# Mutating a minibinder against a DUF6438 protein

The target is a DUF6438 domain-containing protein from Bacteroidota.

Target sequence: MSPFSIKTYHFFKIGFAFSILAILFSCNQKSKVANTFVPLEISIALQKTMCYGTCPSYNFEVLNNGKATLRVGRFAEEVLGRTLDNGNYEGTAPLDEVSDIIQYAQGSGYFLLEDRYDNPMIMDIPATISTINGKTVFNRYDGPNLTELYKKIENLMSKIDWTAKPETEK

Starting binder: QNYVVGVTAWRDSNGEVEANAFIDRPDATVEEIQELRDLIKERLQDVPFNWQEVEMETSADSPEEIAEEVIEEFYEEDYKEQQ

In silico complex, binder last:
Amino acid sequence: MSPFSIKTYHFFKIGFAFSILAILFSCNQKSKVANTFVPLEISIALQKTMCYGTCPSYNFEVLNNGKATLRVGRFAEEVLGRTLDNGNYEGTAPLDEVSDIIQYAQGSGYFLLEDRYDNPMIMDIPATISTINGKTVFNRYDGPNLTELYKKIENLMSKIDWTAKPETEK
Amino acid sequence: QNYVVGVTAWRDSNGEVEANAFIDRPDATVEEIQELRDLIKERLQDVPFNWQEVEMETSADSPEEIAEEVIEEFYEEDYKEQQ
């Protein structure tokens, strides 16, 4: 009946002597099937557009499997803690830190925000665009103070070991 | 007279083109910047790209001319990335 009702708790140190088809109950195989394809979606993204001046610009994305990409624009050295040439990079984000950022966003009310905070009458300012689990917020003017969220995402971005994509990769 | 413009263009999660821009010219108007953004969105709609930016000096006399120069810079970057 249930393995837990008799003693098979995964303790498999001894005592298997007789009739239990642990391999047949390879729930591990069901877990392999349960690991069937989950669509790749963006879990965290942060983008900053250029300004006239020394604003950093970049496009950072992390997929739900931890795969990360970064397009480096201008003036990103301080955010990254190192110098990377303008270009495209890939790396891997630790999923526990991604999860911590998502939990912070939920606890801070991110998913209740408007999609767009802007005033087209205001010229010459950069925009910050964030995406967390399907919720995208465009923040250019008179939006909520998301500075702490952005810092957490940028801290994750600075920890990733970025590898330049080959120039011949089209 | 020469002045500086900057454009960032990207595709949103729905695949639609978005843009942000600045024009560092004292007499630039909101309408000029809005027109520039709209032209960039329209002209990049069917171009394969993900994210592009440019900052350049220009002497263009209209948002149409600015957009043309910006798109030429974007095409150069797209061509390089496809090589």
């Amino acid at each position: 009946m249930s393995p837990f009702s008799i003693k098979t708790y995964h303790f498999f140190k001894i005592g298997f002597a007789f009739s239990i088809l642990a391999i047949l109950f390879s729930c591990n195989q069901k877990s392999k099937v349960a690991n069937t394809f989950v669509p790749l979606e963006i879990s965290i993204a942060l983008q900053k557009t250029m300004c006239y001046g020394t604003c950093p610009s970049y496009n950072f994305e992390v997929l739900n499997n931890g795969k990360a990409t970064l397009r480096v624009g201008r003036f990103a050295e301080e955010v990254l803690g190192r110098t990377l040439d303008n270009g495209n990079y890939e790396g891997t984000a630790p999923l526990d830190e991604v999860s911590d950022i998502i939990q912070y966003a939920q606890g801070s009310g991110y998913f209740l925000l408007e999609d767009r905070y802007d005033n087209p009458m205001i010229m010459d300012i950069p925009a910050t665009i964030s995406t967390i689990n399907g919720k995208t917020v465009f923040n250019r003017y008179d939006g909520p103070n998301l500075t702490e969220l952005y810092k957490k995402i940028e801290n994750l971005m600075s920890k990733i070991d970025w590898t330049a994509k080959p120039e011949t990769e089209k | 007279q020469n002045y500086v413009v900057g454009v960032t263009a990207w595709r949103d999660s729905n695949g639609e083109v978005e843009a942000n821009a600045f024009i560092d010219r004292p007499d630039a108007t909101v309408e000029e910047i809005q027109e520039l953004r709209d032209l960039i969105k329209e002209r990049l709609q069917d171009v394969p790209f993900n994210w592009q930016e440019v900052e350049m000096e220009t002497s263009a006399d209209s948002p149409e001319e600015i957009a043309e120069e910006v798109i030429e810079e974007f095409y150069e970057e797209d061509y390089k990335e496809q090589q």

All structures and binding changes here come from prediction, not measurement.

## 1. E18V, N20T and F22L

Do these mutations weaken or strengthen predicted binding? They weaken it greatly, and the starting design remains the running best.

On the binder's second strand, Asn20 hydrogen-bonds to target Thr49 and the Ile125 backbone, while Phe22 rests against target Met50, Cys51, Tyr52 and Asp124. Binder Glu18 only grazes target Arg116. The mutant has no reliable pose, so the damage cannot be apportioned.

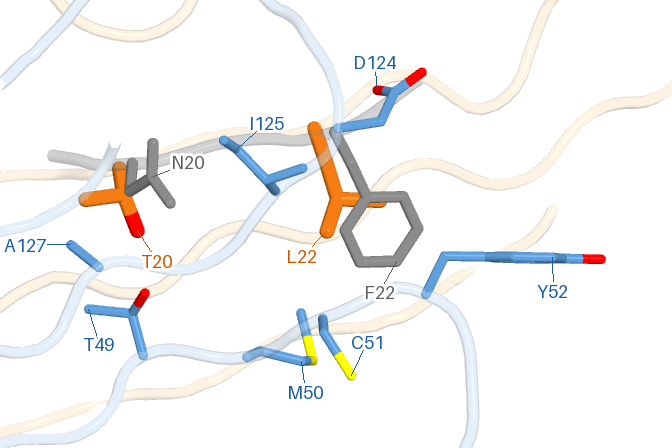
F22L and N20T near target Thr49, Met50, Tyr52 and Ile125, with old side chains gray, new ones orange and target residues blue. The close-ups each come from a single predicted structure, whose polar contacts are dashed; the text counts only contacts that most of the models share.

## 2. T8N

What is the verdict on T8N? It is predicted to be beneficial, and this mutant becomes the running best.

On the binder's first strand, Thr8 touches target Thr49 and hydrogen-bonds to the Met50 backbone. Asparagine keeps both contacts and also packs against Met50, although binder Glu55 loses its packing there. The longer amide may fit this loop better.

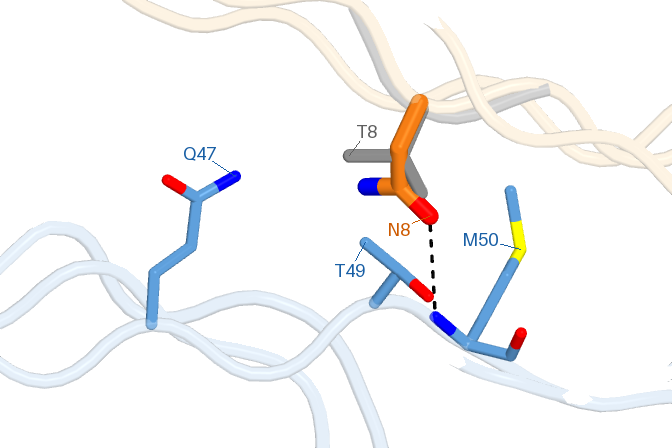
T8N beside target Gln47, Thr49 and Met50.

## 3. V30L and E53F

Is this mutant a weaker or stronger partner for the target? Much weaker, the prediction suggests, so it is discarded.

In the binder's first helix, Leu30 touches target Met121 and Met123, as valine does. On the third strand, Phe53 gives up glutamate's hydrogen bond to target Ser57 and its packing with Met50 and Arg74, lying instead against Ser57, Tyr58, Asn59, Arg71 and Gly73. The binder shifts, and its Asn8 trades target Met50 for Gln47. The bulky ring is the likelier cause, though neither mutation is tested alone.

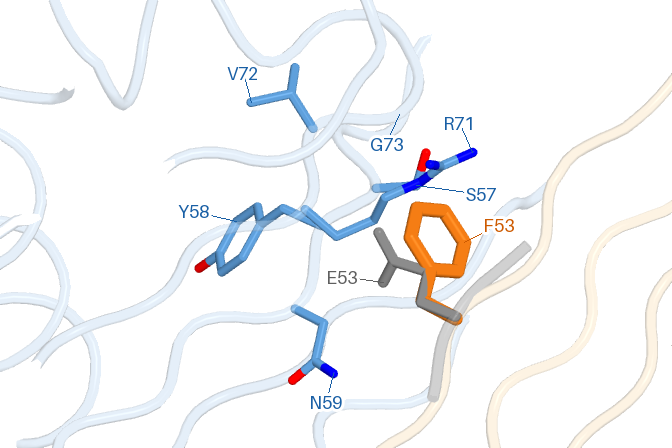
E53F near target Ser57, Asn59 and Arg71, with the old binder laid onto the new pose.

## 4. N20L

Compared with the running best, does N20L improve binding? No, predicted binding declines sharply.

Leucine is about the size of asparagine, but its side chain cannot make binder Asn20's hydrogen bonds to target Thr49 and the Ile125 backbone. No dependable pose remains, which suggests that this position needs its polar amide.

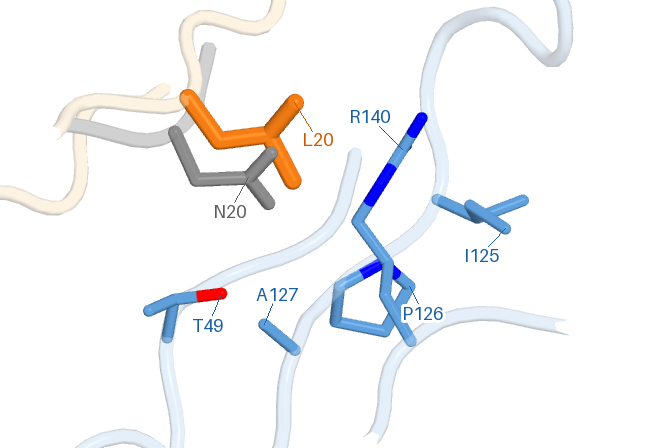
N20L laid onto the earlier pose, near target Thr49, Ile125 and Arg140.

## 5. N2K, V30P and Q34L

Would you keep this mutant or drop it? Keep it as the new running best, because predicted binding improves.

In the binder's first helix, Pro30 preserves valine's contacts with target Met121 and Met123. Leu34 settles against target Pro120, which glutamine only brushes, and a nonpolar side chain plausibly suits this greasy loop. Binder position 2 makes no lasting contact before or after. No single mutation can claim the gain.

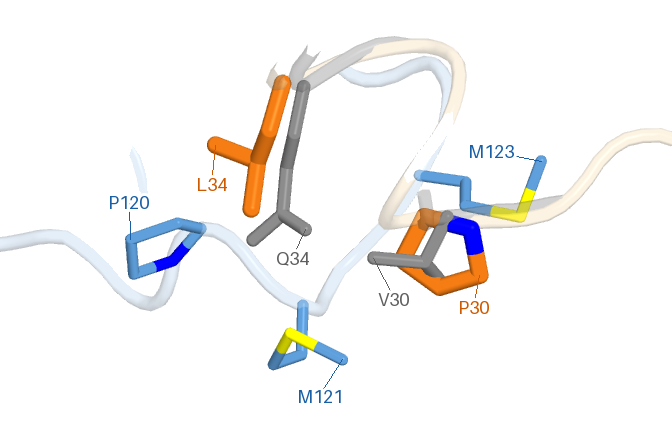
V30P and Q34L beside target Pro120, Met121 and Met123.

## 6. V7I, N20G and E53T

Does this mutant bind more tightly than the running best? No, its predicted binding is far weaker, and no convincing pose emerges.

Glycine removes the binder's Asn20 amide, which by now also hydrogen-bonds to target Arg140. Threonine removes the charge that binder Glu53 uses in a salt bridge with target Arg74. Binder Val7 only skims target Met50. Either polar loss could be responsible.

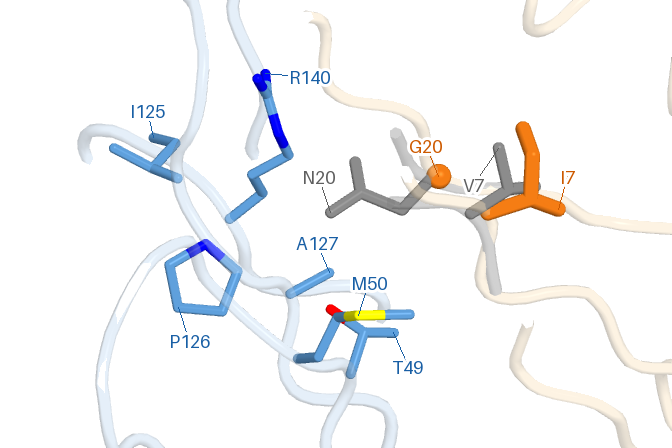
N20G and V7I laid onto the earlier pose, near target Thr49, Met50 and Ile125.

## 7. I23L and L34F

Do these mutations weaken or strengthen binding? They are predicted to weaken it, and both are dropped.

Binder position 23 hydrogen-bonds to target Asp124 through its backbone, so leucine retains that bond. Binder Phe34 touches target Pro120 just as leucine does. The contacts do not explain the decline.

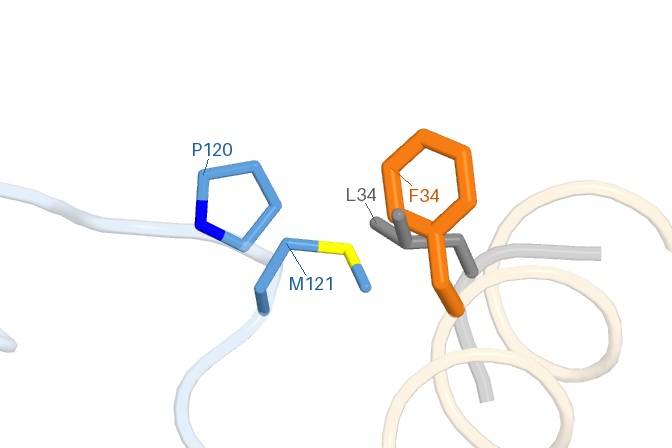
L34F beside target Pro120 and Met121.

## 8. P30I and E53Y

What is the verdict on this pair? It is predicted to be highly detrimental, leaving no trustworthy pose.

Isoleucine keeps binder position 30 nonpolar, like the proline that meets target Met121 and Met123. Tyrosine is the more drastic change, putting a large neutral ring where binder Glu53 bonds with target Ser57 and Arg74. Suspicion again falls on position 53, without isolating it.

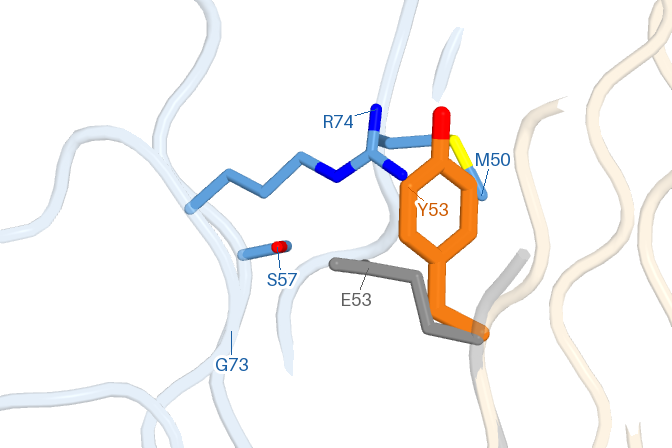
E53Y laid onto the earlier pose, near target Met50, Ser57 and Arg74.

## 9. I33R and V54Y

Is this mutant a weaker or stronger partner? Far weaker, according to the prediction.

In the binder's first helix, Arg33 exchanges isoleucine's packing against target Met123 for a hydrogen bond to the Met121 backbone. Binder Tyr54, like valine, hardly reaches target Met50. Elsewhere, binder Asn20 switches from the backbone of target Ile125 to those of Met50 and Met123, and binder Trp10 loses target Phe138. A charge beside the methionines may unsettle the interface, though V54Y could contribute.

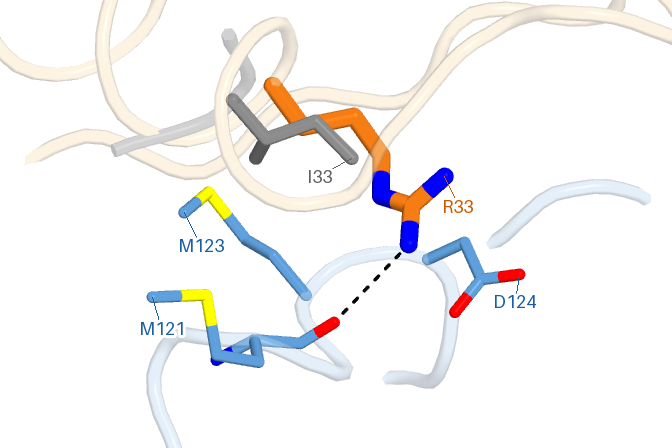
I33R beside target Met121, Met123 and Asp124.

## 10. N20E, P30E and E81P

Do these mutations improve on the running best? No, predicted binding falls steeply, with no credible pose.

Unlike asparagine, binder Glu20 cannot normally donate a side-chain hydrogen bond to a backbone carbonyl. Binder Glu30 brings a charge to the spot facing target Met121 and Met123. Proline removes binder Glu81's salt bridge with target Arg71 and may disturb the last helix. Any of these could matter.

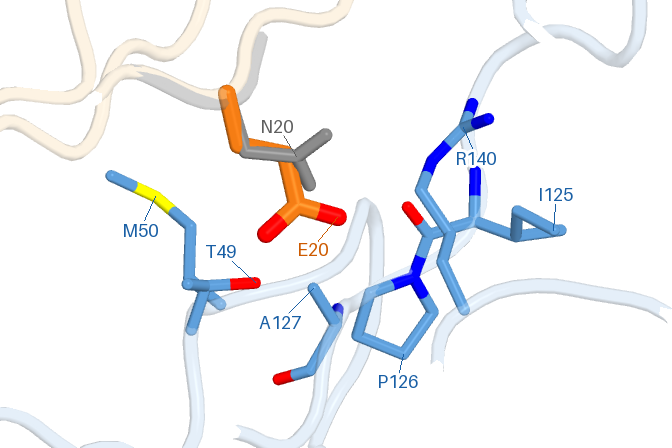
N20E laid onto the earlier pose, near target Thr49, Ile125 and Arg140.

## 11. G6P, N8D and D24E

Would you keep this mutant or drop it? Drop it, because predicted binding suffers badly.

Binder Pro6 gains packing against target Met50, and Asp8 keeps asparagine's contacts. Binder Glu24 still touches target Tyr52 but lacks aspartate's hydrogen bond to it. The pose moves, parting binder Asn20 from target Thr49 and binder Trp10 from target Phe138. Proline has no backbone NH and may distort the first strand, but the cause is not isolated.

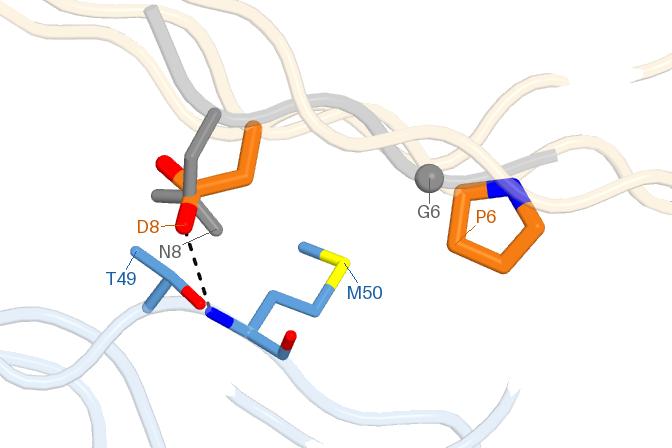
N8D and G6P beside target Thr49 and Met50.

## 12. V54L

Does V54L bind more tightly than the running best? No, its predicted binding is weaker.

Both side chains at this position on the binder's third strand only graze target Met50, so the contacts offer no explanation. Valine's β-branched shape may support the strand better.

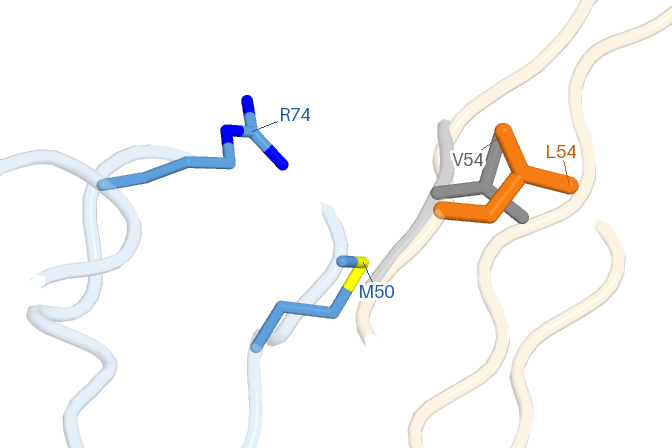
V54L near target Met50 and Arg74.

## 13. F22R

Does F22R weaken or strengthen binding? It weakens predicted binding severely, and no reliable pose is found.

Binder Phe22 lies against target Met50, Cys51, Tyr52 and Asp124. Arginine could in principle pair with that aspartate, but the mostly nonpolar patch seems to favor a broad, uncharged ring.

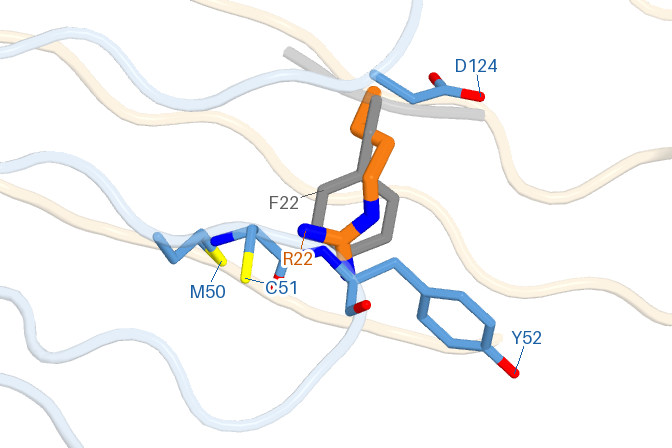
F22R laid onto the earlier pose, near target Met50, Cys51, Tyr52 and Asp124.

## 14. V7I and F22K

What is the verdict on these mutations? They are predicted to be very detrimental, again without a dependable pose.

Binder Val7 has little contact to lose at target Met50, whereas lysine replaces the well-packed binder Phe22 with a flexible, charged chain. Given the arginine result, F22K is the likelier cause.

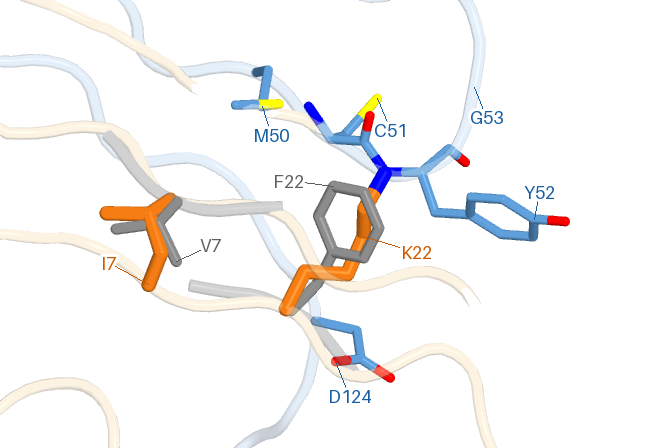
F22K and V7I laid onto the earlier pose, near target Met50, Tyr52 and Asp124.

## 15. Q52M and E81Q

Is this mutant a weaker or stronger partner? Stronger, the prediction suggests, and it becomes the running best.

Binder position 52, on the third strand, has no persistent target contact before or after. Binder Gln81 gives up glutamate's salt bridge with target Arg71. Meanwhile, binder Phe49 and Phe74 gain packing against target Lys170, and the Phe74 backbone hydrogen-bonds to it. The benefit seems indirect and cannot be assigned to either mutation.

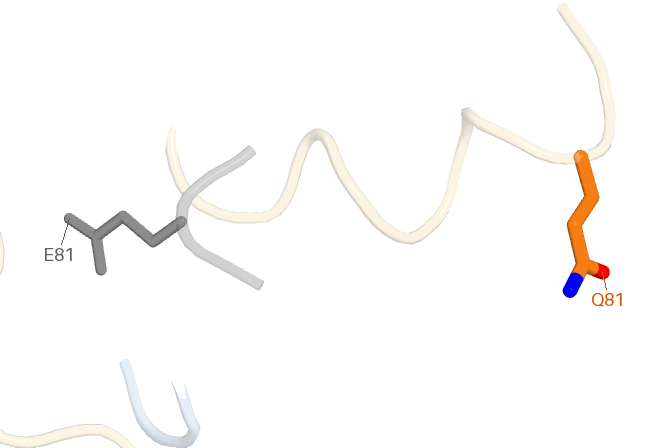
E81Q, with the old binder laid onto the new pose and no target residue close enough to draw.

## The overall best design

The best design carries N2K, T8N, V30P, Q34L, Q52M and E81Q. Its interface is modelled with confidence, and it is predicted to bind far better than the starting design.

Final binder: QKYVVGVNAWRDSNGEVEANAFIDRPDATPEEILELRDLIKERLQDVPFNWMEVEMETSADSPEEIAEEVIEEFYEEDYKQQQ

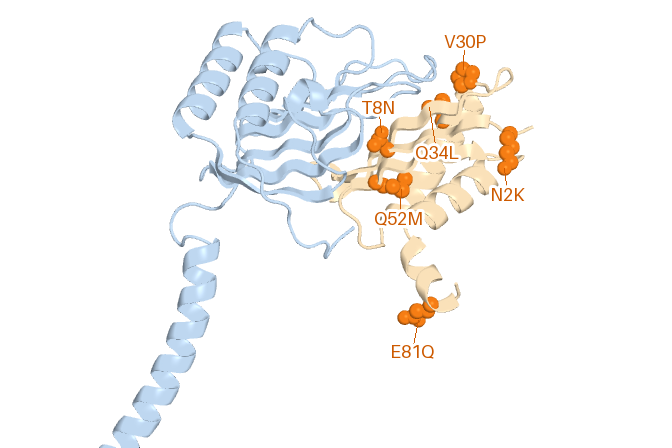
The final complex, with the target pale blue, the binder pale orange and the mutated side chains as orange spheres.

## What the target wants

The predictions favor binder strands that meet the target's Thr49–Tyr52 loop with amides at positions 8 and 20 and an aromatic ring at 22. Single mutations support all three choices. Binder Trp10 and Trp51, never varied, add broad packing around target Phe138 and Tyr58, respectively.

With less certainty, the predictions favor binder Asp24 at target Tyr52, binder Glu53 at target Ser57 and Arg74, and nonpolar Pro30, Ile33 and Leu34 along target Pro120, Met121 and Met123. Valine is preferred at binder position 54, while the salt bridge from position 81 appears dispensable.

They argue against replacing binder Asn20 or putting a positive charge at 22. Mutants with a ring at 53, a charge at 30 or 33, or a proline at 6 also fare poorly, though always alongside other mutations.